# Mutations in a minibinder designed against a Prevotella ribonuclease P protein

The target was the protein component of ribonuclease P, the enzyme that trims the 5′ ends of precursor tRNAs, from an unclassified Prevotella. The binder was a helical protein of 74 residues.

Target sequence: MDKPVLTFSKKEHIVSRKTIDKLFSGGNRSMVVFPIRMVYMQAEMDDVPVEVMVSVSKRHFKRAVKRNRVKRQIREAYRKNKALLISEVEKCENKKFALAFIYLADELMTSETIEESIRKLLARLSEKVANSLHNEENR

Starting binder sequence: NEEEEKDGLEEFGLSDEDAEFVYTVLDLKADAYKEDGDDTVEEYVKDMANIFANQGINFSLKFIKKQFEKFLAQ

Structure prediction before any mutation:
């Protein structure tokens, strides 16, 4: 049994110009566990099962130091918990995902709070992926 | 132009959700440009204009470029 992957490689975190276009073209689903919104879609990816984007915009913090701090918190939370989703996605060779985590709050939050939101969002999507796999087996 | 000196987006009467959408797209496109900038600023601006138009938000290319350059500088 392979050890959980706790790294967050450049390929997993690369923000593709075309992927952004598709993810924000409309009709894609999202989930919210405050302070995080997750926008997601099934997509074709090169070598990774899941590609992740992170946004903490000037709308919430004027200072780049604060935005970068929160981006780091979100990326660390994903790195530590991504196995919850990747384990289900890898069961289907044709299912890849693109995600965007969007910070909604106007204040800094603890890493623990951010991680709990990220974990819940990943578990929710993982459940959707698992249910889709189950339905295909029963066809 | 005073419209260009304010937050830039407040004068377009955008809902909170639409404003969040616009800021998010600008932020992500700026990250993508910095990470692997394989196209020109103008191509990124054109992409964003299409994304915004699909949401019913019509900005000029000049305005989007000005905003994008602000995000690139952060």
């Amino acid at each position: 049994m392979d050890k959980p992957v706790l790294t967050f490689s450049k390929k997993e975190h690369i923000v593709s110009r075309k992927t952004i276009d598709k993810l924000f073209s409309g009709g894609n689903r999202s989930m919210v566990v405050f302070p995080i919104r997750m926008v997601y879609m099934q997509a074709e990816m090169d070598d990774v099962p899941v590609e992740v984007m992170v946004s903490v915009s000037k709308r919430h913090f004027k200072r780049a130091v604060k935005r970068n701090r929160v981006k780091r918190q979100i990326r660390e939370a994903y790195r530590k918990n991504k196995a919850l989703l990747i384990s289900e996605v890898e069961k289907c060779e044709n299912k890849k995902f693109a995600l965007a985590f969007i910070y909604l709050a106007d204040e800094l939050m603890t890493s623990e709070t951010i991680e709990e939101s990220i974990r819940k969002l990943l578990a929710r999507l993982s459940e959707k992926v698992a249910n889709s796999l189950h339905n295909e087996e029963n066809r | 132009n005073e419209e260009e000196e304010k937050d830039g987006l407040e004068e377009f009467g955008l809902s909170d959700e639409d404003a969040e959408f616009v800021y998010t797209v600008l932020d992500l496109k700026a990250d993508a440009y910095k990470e692997d900038g394989d196209d020109t600023v103008e191509e990124y601006v054109k992409d964003m204009a299409n994304i915004f138009a699909n949401q019913g938000i019509n900005f000029s290319l000049k305005f989007i470029k000005k905003q994008f350059e602000k995000f690139l500088a952060q």

The site spanned target helices (Arg17, Ile20, Asp21, Phe24, Arg67, Lys71), strands (including Met53, Ser55 and Ile102) and loops (including Val56 to His60). All structures and effects on binding described here came from computation, not experiment. Each variant was made from the working design, the best binder up to that point, and compared with it.

## 1. Lys29 to Tyr

Mutating Lys29 to Tyr in the binder's first helix raised predicted affinity. The lysine had formed a salt bridge with target Asp21, but sat near the like charge of target Arg17. The tyrosine lay against target Arg17 and Ile20 and hydrogen-bonded to the Asp21 backbone. Relief of repulsion and a broader contact surface probably outweighed the lost bridge. This variant became the working design.

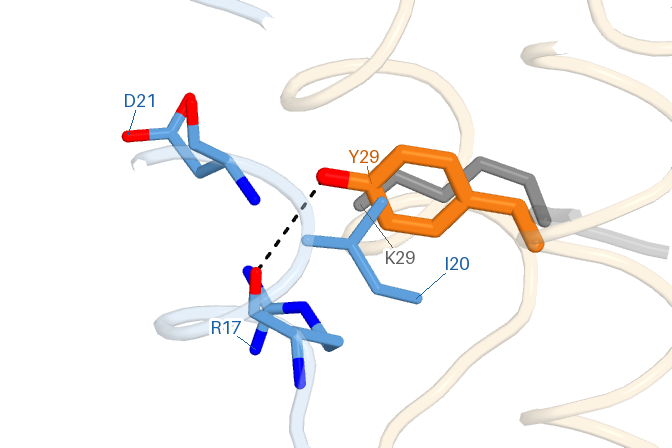
Lys29 to Tyr beside target Arg17, Ile20 and Asp21, with the old side chain gray, the new one orange and target residues blue. Throughout, dashed lines are the polar contacts of just the one model drawn; only those that persist from model to model count as bonds in the text.

## 2. Asp16 to Trp, Glu43 to Tyr, Asp47 to Glu

With Asp16 to Trp, Glu43 to Tyr and Asp47 to Glu, computed binding went down sharply, and no reliable complex was predicted. Asp16 had paired with target Arg59 and Asp47 with target Arg17, while Glu43 only grazed Arg17. Tryptophan could not replace the first salt bridge, a plausible cause, although the mutations were not separated.

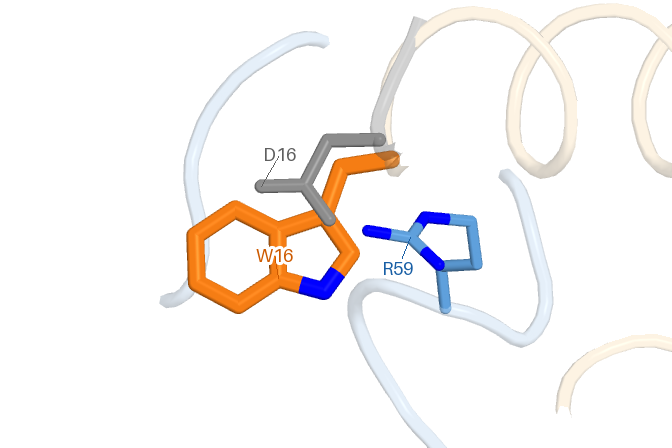
Asp16 to Trp near target Arg59, with the variant overlaid on the earlier design's pose.

## 3. Val25 to Glu, Tyr44 to Asp

The variant carrying Val25 to Glu and Tyr44 to Asp ranked far worse and could not be placed with confidence. Val25 had rested against target Phe24, and Tyr44 against target Arg17. A carboxylate is a poor partner for a phenyl ring, and aspartate lacks tyrosine's broad face, so either change could have been responsible.

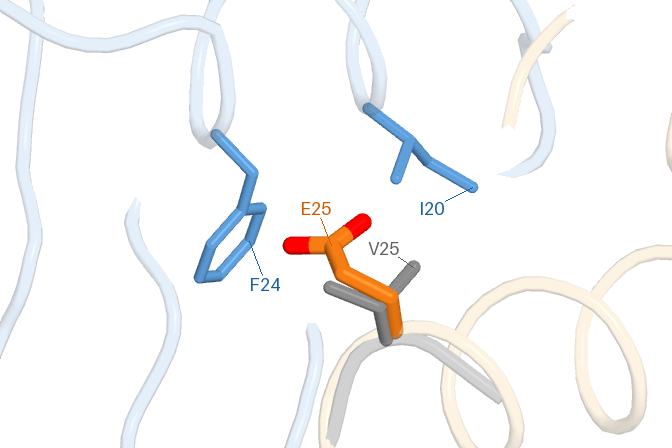
Val25 to Glu near target Ile20 and Phe24, superimposed on the earlier design's pose.

## 4. Ile57 to Leu

Ile57 to Leu left predicted affinity essentially unchanged. Neither side chain at this binder loop position made lasting contact with the target, consistent with a neutral exchange of similar hydrophobic residues. The working design kept isoleucine.

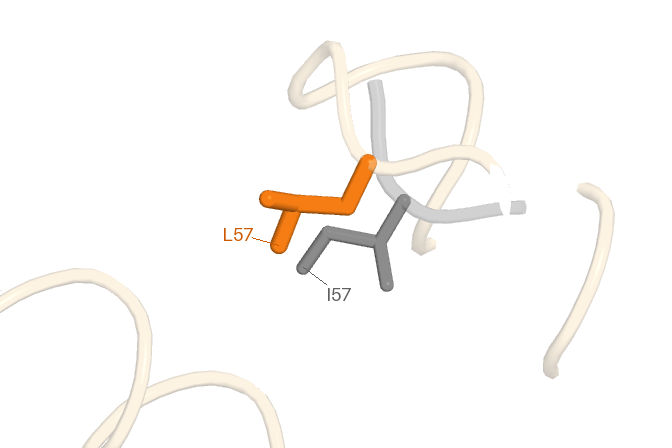
Ile57 to Leu, with no target residue near enough to be drawn.

## 5. Asp27 to Pro, Ala32 to Val

Asp27 to Pro together with Ala32 to Val made the binder much less likely to bind, by the model. Asp27 had hydrogen-bonded to target Ser55 and the Val56 backbone and paired with target Lys71. Proline only brushed Ser55 and may also have distorted the first helix. Val32 kept the contact with target Val15 and added Ile20, making the proline the likelier cause.

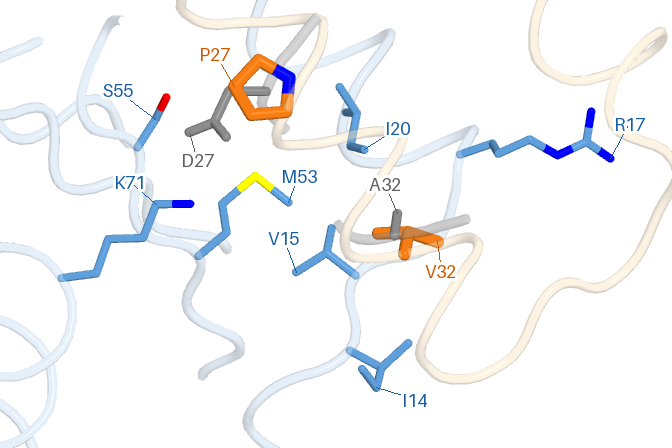
Ala32 to Val and Asp27 to Pro among target residues including Val15, Ile20, Ser55 and Lys71.

## 6. Asp27 to Ser, Tyr29 to Val

Predicted affinity fell steeply with Asp27 to Ser and Tyr29 to Val, and the model found no dependable binding arrangement. Serine lacked the charge that had engaged target Lys71, and valine was probably too short to cover target Arg17 and Ile20 as tyrosine had. Their separate effects were unknown.

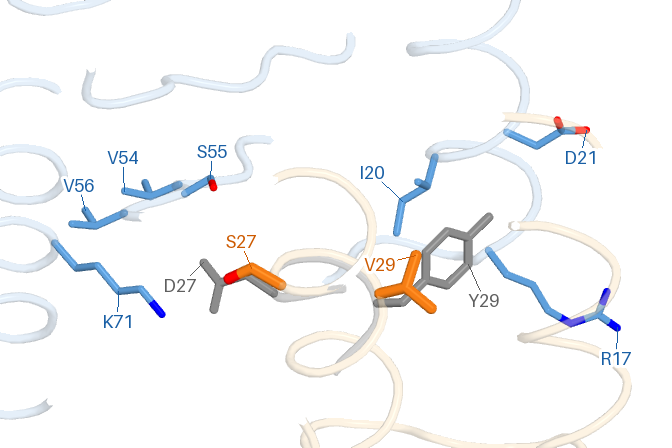
Asp27 to Ser and Tyr29 to Val, with target residues including Arg17, Ile20, Ser55 and Lys71.

## 7. Phe71 to Gln

After Phe71 to Gln in the binder's third helix, computed binding stayed about level. The ring had leaned on target Lys58, which glutamine scarcely reached, suggesting that this contact contributed little. The mutation was not kept.

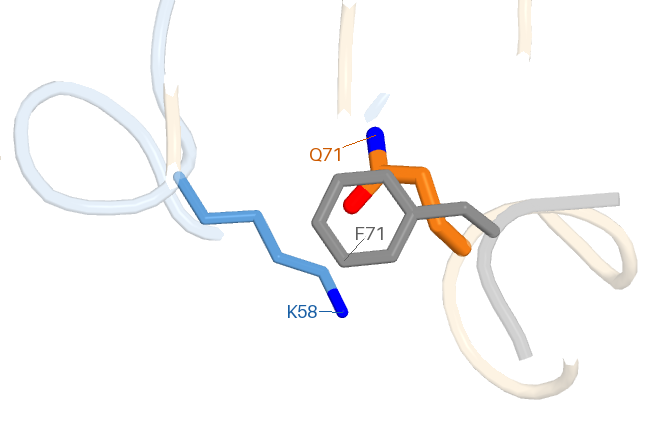
Phe71 to Gln beside target Lys58.

## 8. Ala19 to Glu

The Ala19 to Glu variant ranked about the same as the working design and was set aside. A nonpolar contact with target Arg59 became a salt bridge. Binder Asp16 and Glu20 already paired with that arginine, so another acid may have had little to add.

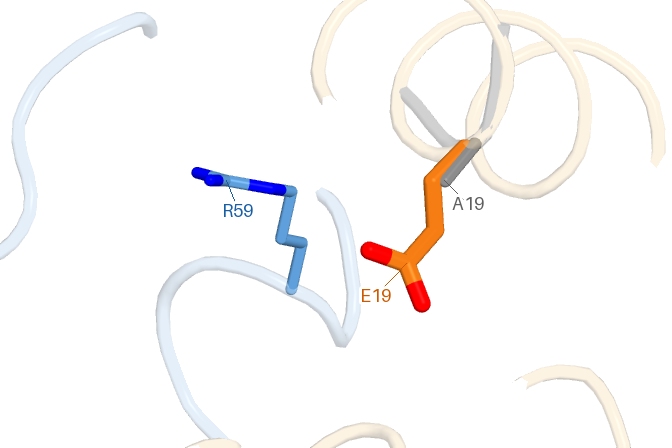
Ala19 to Glu beside target Arg59.

## 9. Glu43 to Gly

Computed binding went down with Glu43 to Gly. The glutamate had only marginally contacted target Arg17, and the glycine backbone hydrogen-bonded to it, so local contacts did not explain the decline. Glycine may have loosened the second helix, and binder Ile51 in that helix lost contact with target Phe24.

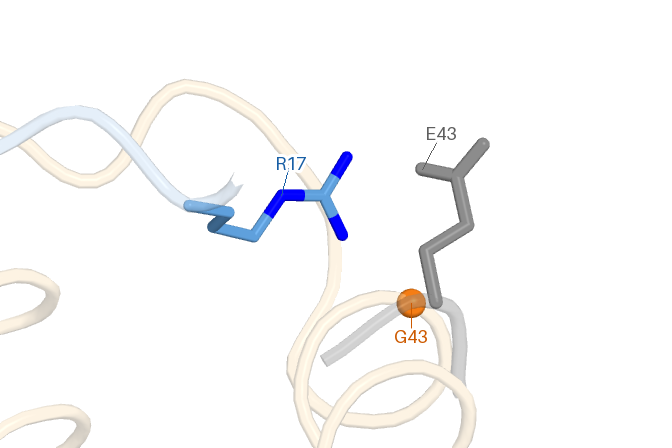
Glu43 to Gly beside target Arg17.

## 10. Ala19 to Glu, Asn54 to Ser, Gln74 to Asp

Combining Ala19 to Glu, Asn54 to Ser and Gln74 to Asp made the binder more likely to bind, by the model. At the binder's C-terminus, Asp74 turned a hydrogen bond with target Arg67 into a salt bridge and also touched target Lys58. Glu19 paired with target Arg59, while Ser54 only skimmed target Phe24 and Ser25.

Since Glu19 alone had been neutral, the added charge at position 74 was a plausible source of the gain, though it was not isolated. All three mutations entered the working design.

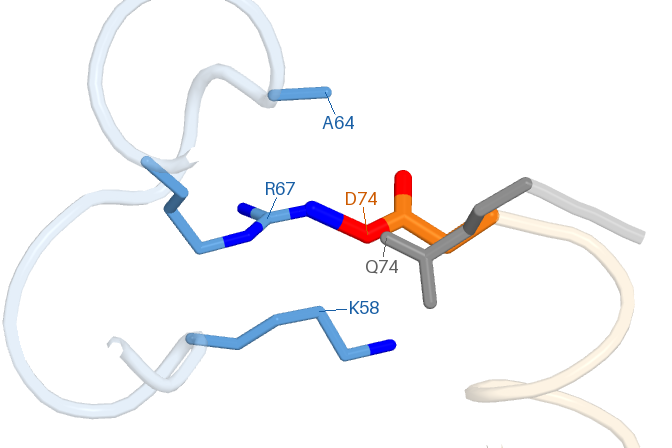
Gln74 to Asp near target Lys58, Ala64 and Arg67.

## 11. Asp36 to Leu, Asp47 to Glu

With Asp36 to Leu and Asp47 to Glu, predicted affinity rose, and both were carried forward. Position 36 moved its contact from target Val15 to Arg17, whose long aliphatic stem can suit a leucine. Glu47 preserved the salt bridge to Arg17, and binder Asp38 gained one.

A closer fit around this arginine may explain the gain, but neither mutation could be credited alone. The result also suggested that Glu47 had not been the main problem in variant 2.

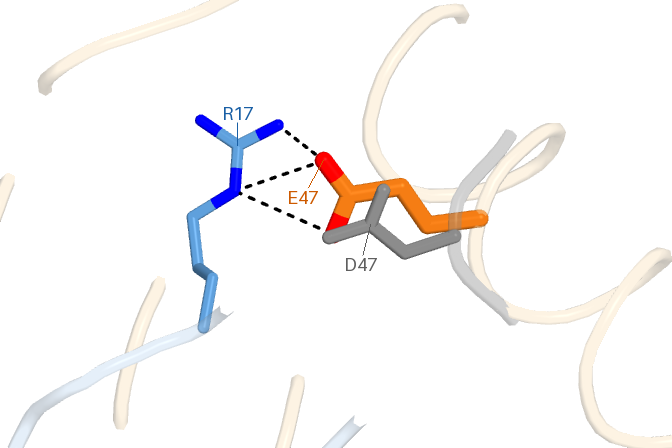
Asp47 to Glu beside target Arg17.

## 12. Phe21 to Tyr, Leu36 to Tyr

Phe21 to Tyr plus Leu36 to Tyr ranked much worse. Tyr21 stayed against target Phe24 and added a hydrogen bond to its backbone. Tyr36 contacted target Ile14 instead of Arg17, and binder Glu35 lost target Val15. The larger ring may have fitted poorly at the end of the first helix, but these shifts did not clearly account for so large a drop.

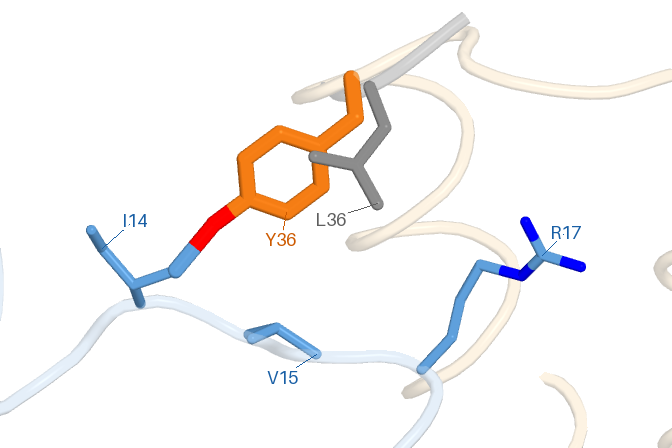
Leu36 to Tyr near target Ile14, Val15 and Arg17.

## 13. Glu20 to Leu, Tyr29 to Arg, Phe71 to Thr

Computed binding dropped heavily with Glu20 to Leu, Tyr29 to Arg and Phe71 to Thr, leaving no trustworthy pose. Glu20 had paired with target Arg59, hydrogen-bonded to His60 and touched Ile102 and Leu104. Leucine could supply only the nonpolar contacts. Arg29 restored a positive charge near target Arg17. Both were likelier causes than the change at binder position 71, which had tolerated glutamine.

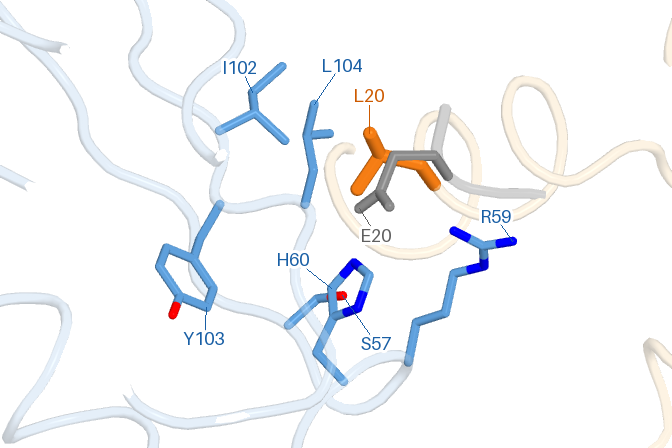
Glu20 to Leu near target Arg59, His60, Ile102 and Leu104, overlaid on the earlier design's pose.

## 14. Asp27 to Glu

Lengthening the side chain through Asp27 to Glu lowered predicted affinity. In this working design, the aspartate hydrogen-bonded to target Ser55 and touched Ser57. Glutamate kept the Ser57 contact and reached target Lys71, but gave up the hydrogen bond. The shorter acid's fit to Ser55 apparently mattered more than the new salt bridge.

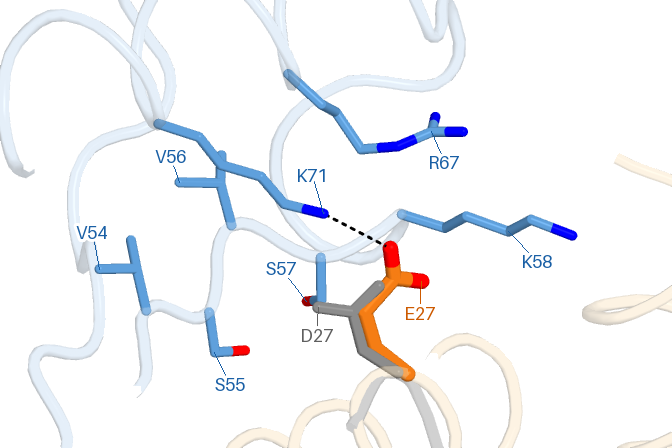
Asp27 to Glu with target residues including Ser55, Ser57 and Lys71.

## 15. Glu43 to Arg, Glu47 to Arg

The charge reversals Glu43 to Arg and Glu47 to Arg ranked worse. Arg43 made no stable contact with the target. Arg47 gained a salt bridge with target Asp21, but replaced attraction to target Arg17 with a like-charge encounter, and binder Leu36 lost hold of Arg17. As in variant 1, pairing with Asp21 seemed not to justify a positive charge beside Arg17.

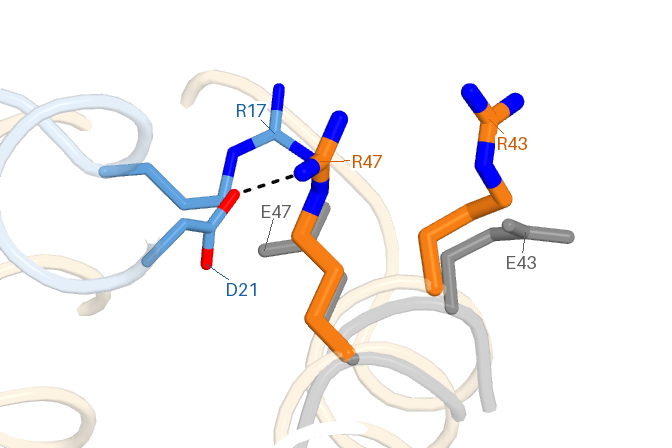
Glu47 to Arg and Glu43 to Arg near target Arg17 and Asp21.

## 16. Thr24 to Tyr, Asp27 to Asn, Tyr29 to Val

By the model, a binder with Thr24 to Tyr, Asp27 to Asn and Tyr29 to Val was far less likely to bind, and its position was uncertain. Thr24 had nestled against target Phe24 and Ile102, where tyrosine may have been too bulky. Asn27 removed the charge beside target Ser55, and Val29 removed the ring covering target Arg17 and Ile20. Any of these could have contributed.

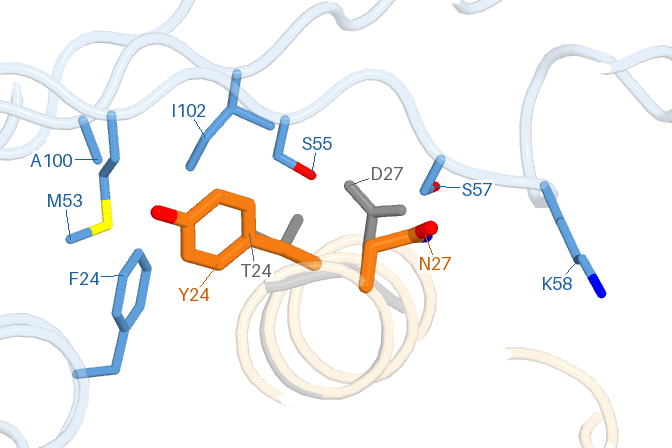
Thr24 to Tyr and Asp27 to Asn near target Phe24, Ser55 and Ile102, superimposed on the earlier design's pose.

## 17. Glu20 to Pro

Glu20 to Pro caused a large fall in predicted affinity. The contacts with target Arg59, His60, Ile102 and Leu104 all disappeared. Binder Asp16 also lost Arg59, and Asp27 lost target Ser57, suggesting that proline disturbed the first helix as well as removing a well-connected side chain.

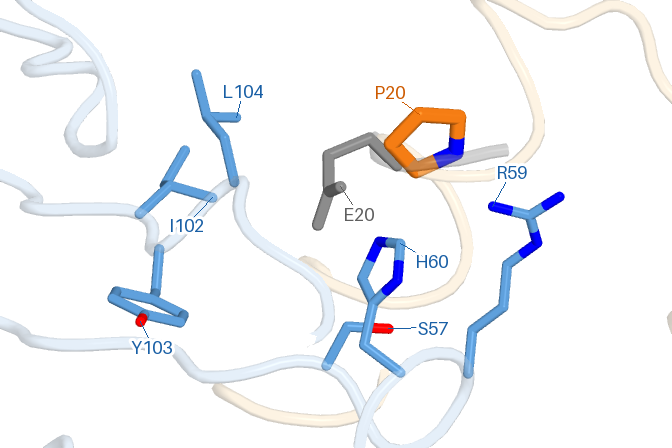
Glu20 to Pro with target residues including Arg59, His60, Ile102 and Leu104.

## 18. Glu10 to Asp, Glu19 to Tyr, Tyr23 to Arg

The combination of Glu10 to Asp, Glu19 to Tyr and Tyr23 to Arg ranked far worse and yielded no credible complex. Glu10, in a binder loop, had no regular target partner. Tyr19 removed an acid next to target Arg59. Arg23 put a positive charge where a ring had lain against target Lys58 and Arg59, making repulsion a reasonable but untested explanation.

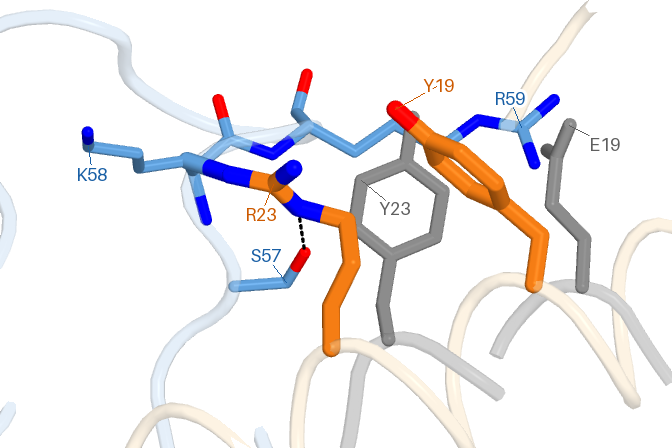
Tyr23 to Arg and Glu19 to Tyr near target Ser57, Lys58 and Arg59.

## 19. Tyr23 to Leu, Tyr29 to Arg, Glu43 to Asp

With Tyr23 to Leu, Tyr29 to Arg and Glu43 to Asp, computed binding went down markedly, and the binder could not be reliably positioned. The rings facing target Lys58 and Arg59 and target Arg17 and Ile20 were both removed, and Arg29 again risked repelling Arg17. These changes probably outweighed the shortening of Glu43, which had hardly reached that arginine.

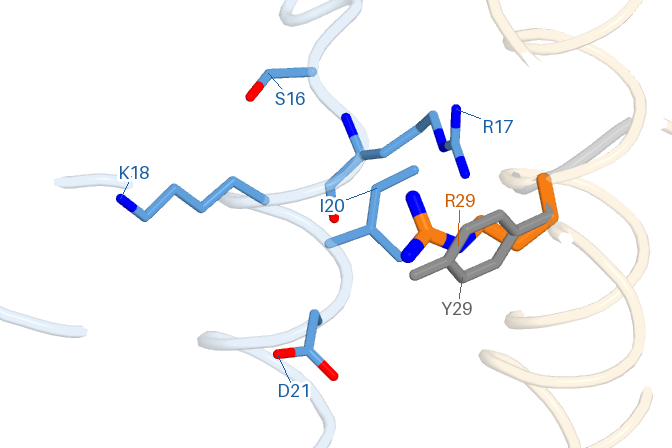
Tyr29 to Arg near target Arg17, Ile20 and Asp21, overlaid on the earlier design's pose.

## The best design and what the target favored

Variant 11 was the best overall, ranking far better than the starting binder, with a confidently predicted interface. It carried Ala19 to Glu, Lys29 to Tyr, Asp36 to Leu, Asp47 to Glu, Asn54 to Ser and Gln74 to Asp.

Final binder sequence: NEEEEKDGLEEFGLSDEDEEFVYTVLDLYADAYKELGDDTVEEYVKEMANIFASQGINFSLKFIKKQFEKFLAD

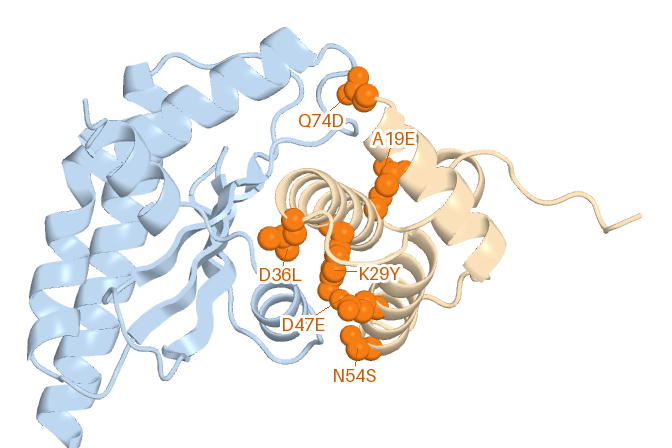
The whole final complex, with the target pale blue, the binder pale orange and side chains that differ from the start shown as orange spheres.

The predictions favored a binder with a nonpolar center flanked by acids and aromatic rings. Its first helix carried most of the interface. Binder Phe21, Thr24, Val25 and Leu28, with Ile51 from the second helix, covered target Phe24 and its neighbors. The clearest single-mutation evidence supported glutamate over proline at binder position 20, facing target Arg59 and His60; a short acid at 27, facing target Ser55; and tyrosine over lysine at 29, facing target Arg17 and Ile20.

The best model surrounded target Arg17 with acids at binder positions 38, 39 and 47 and with the uncharged Leu36 and Tyr44. Binder Asp16, Glu19, Tyr23 and Asp74 engaged the basic patch of target Lys58, Arg59 and Arg67, although evidence for these positions came mostly from combined mutations. Binder positions 57 and 71 tolerated leucine and glutamine, respectively.

The predictions argued against proline or glycine in the contacting helices and, less directly, against positive charges beside the target's basic residues or charge and extra bulk near target Phe24. An added salt bridge was not enough by itself, and the predictions favored keeping well-placed hydrogen bonds and close packing.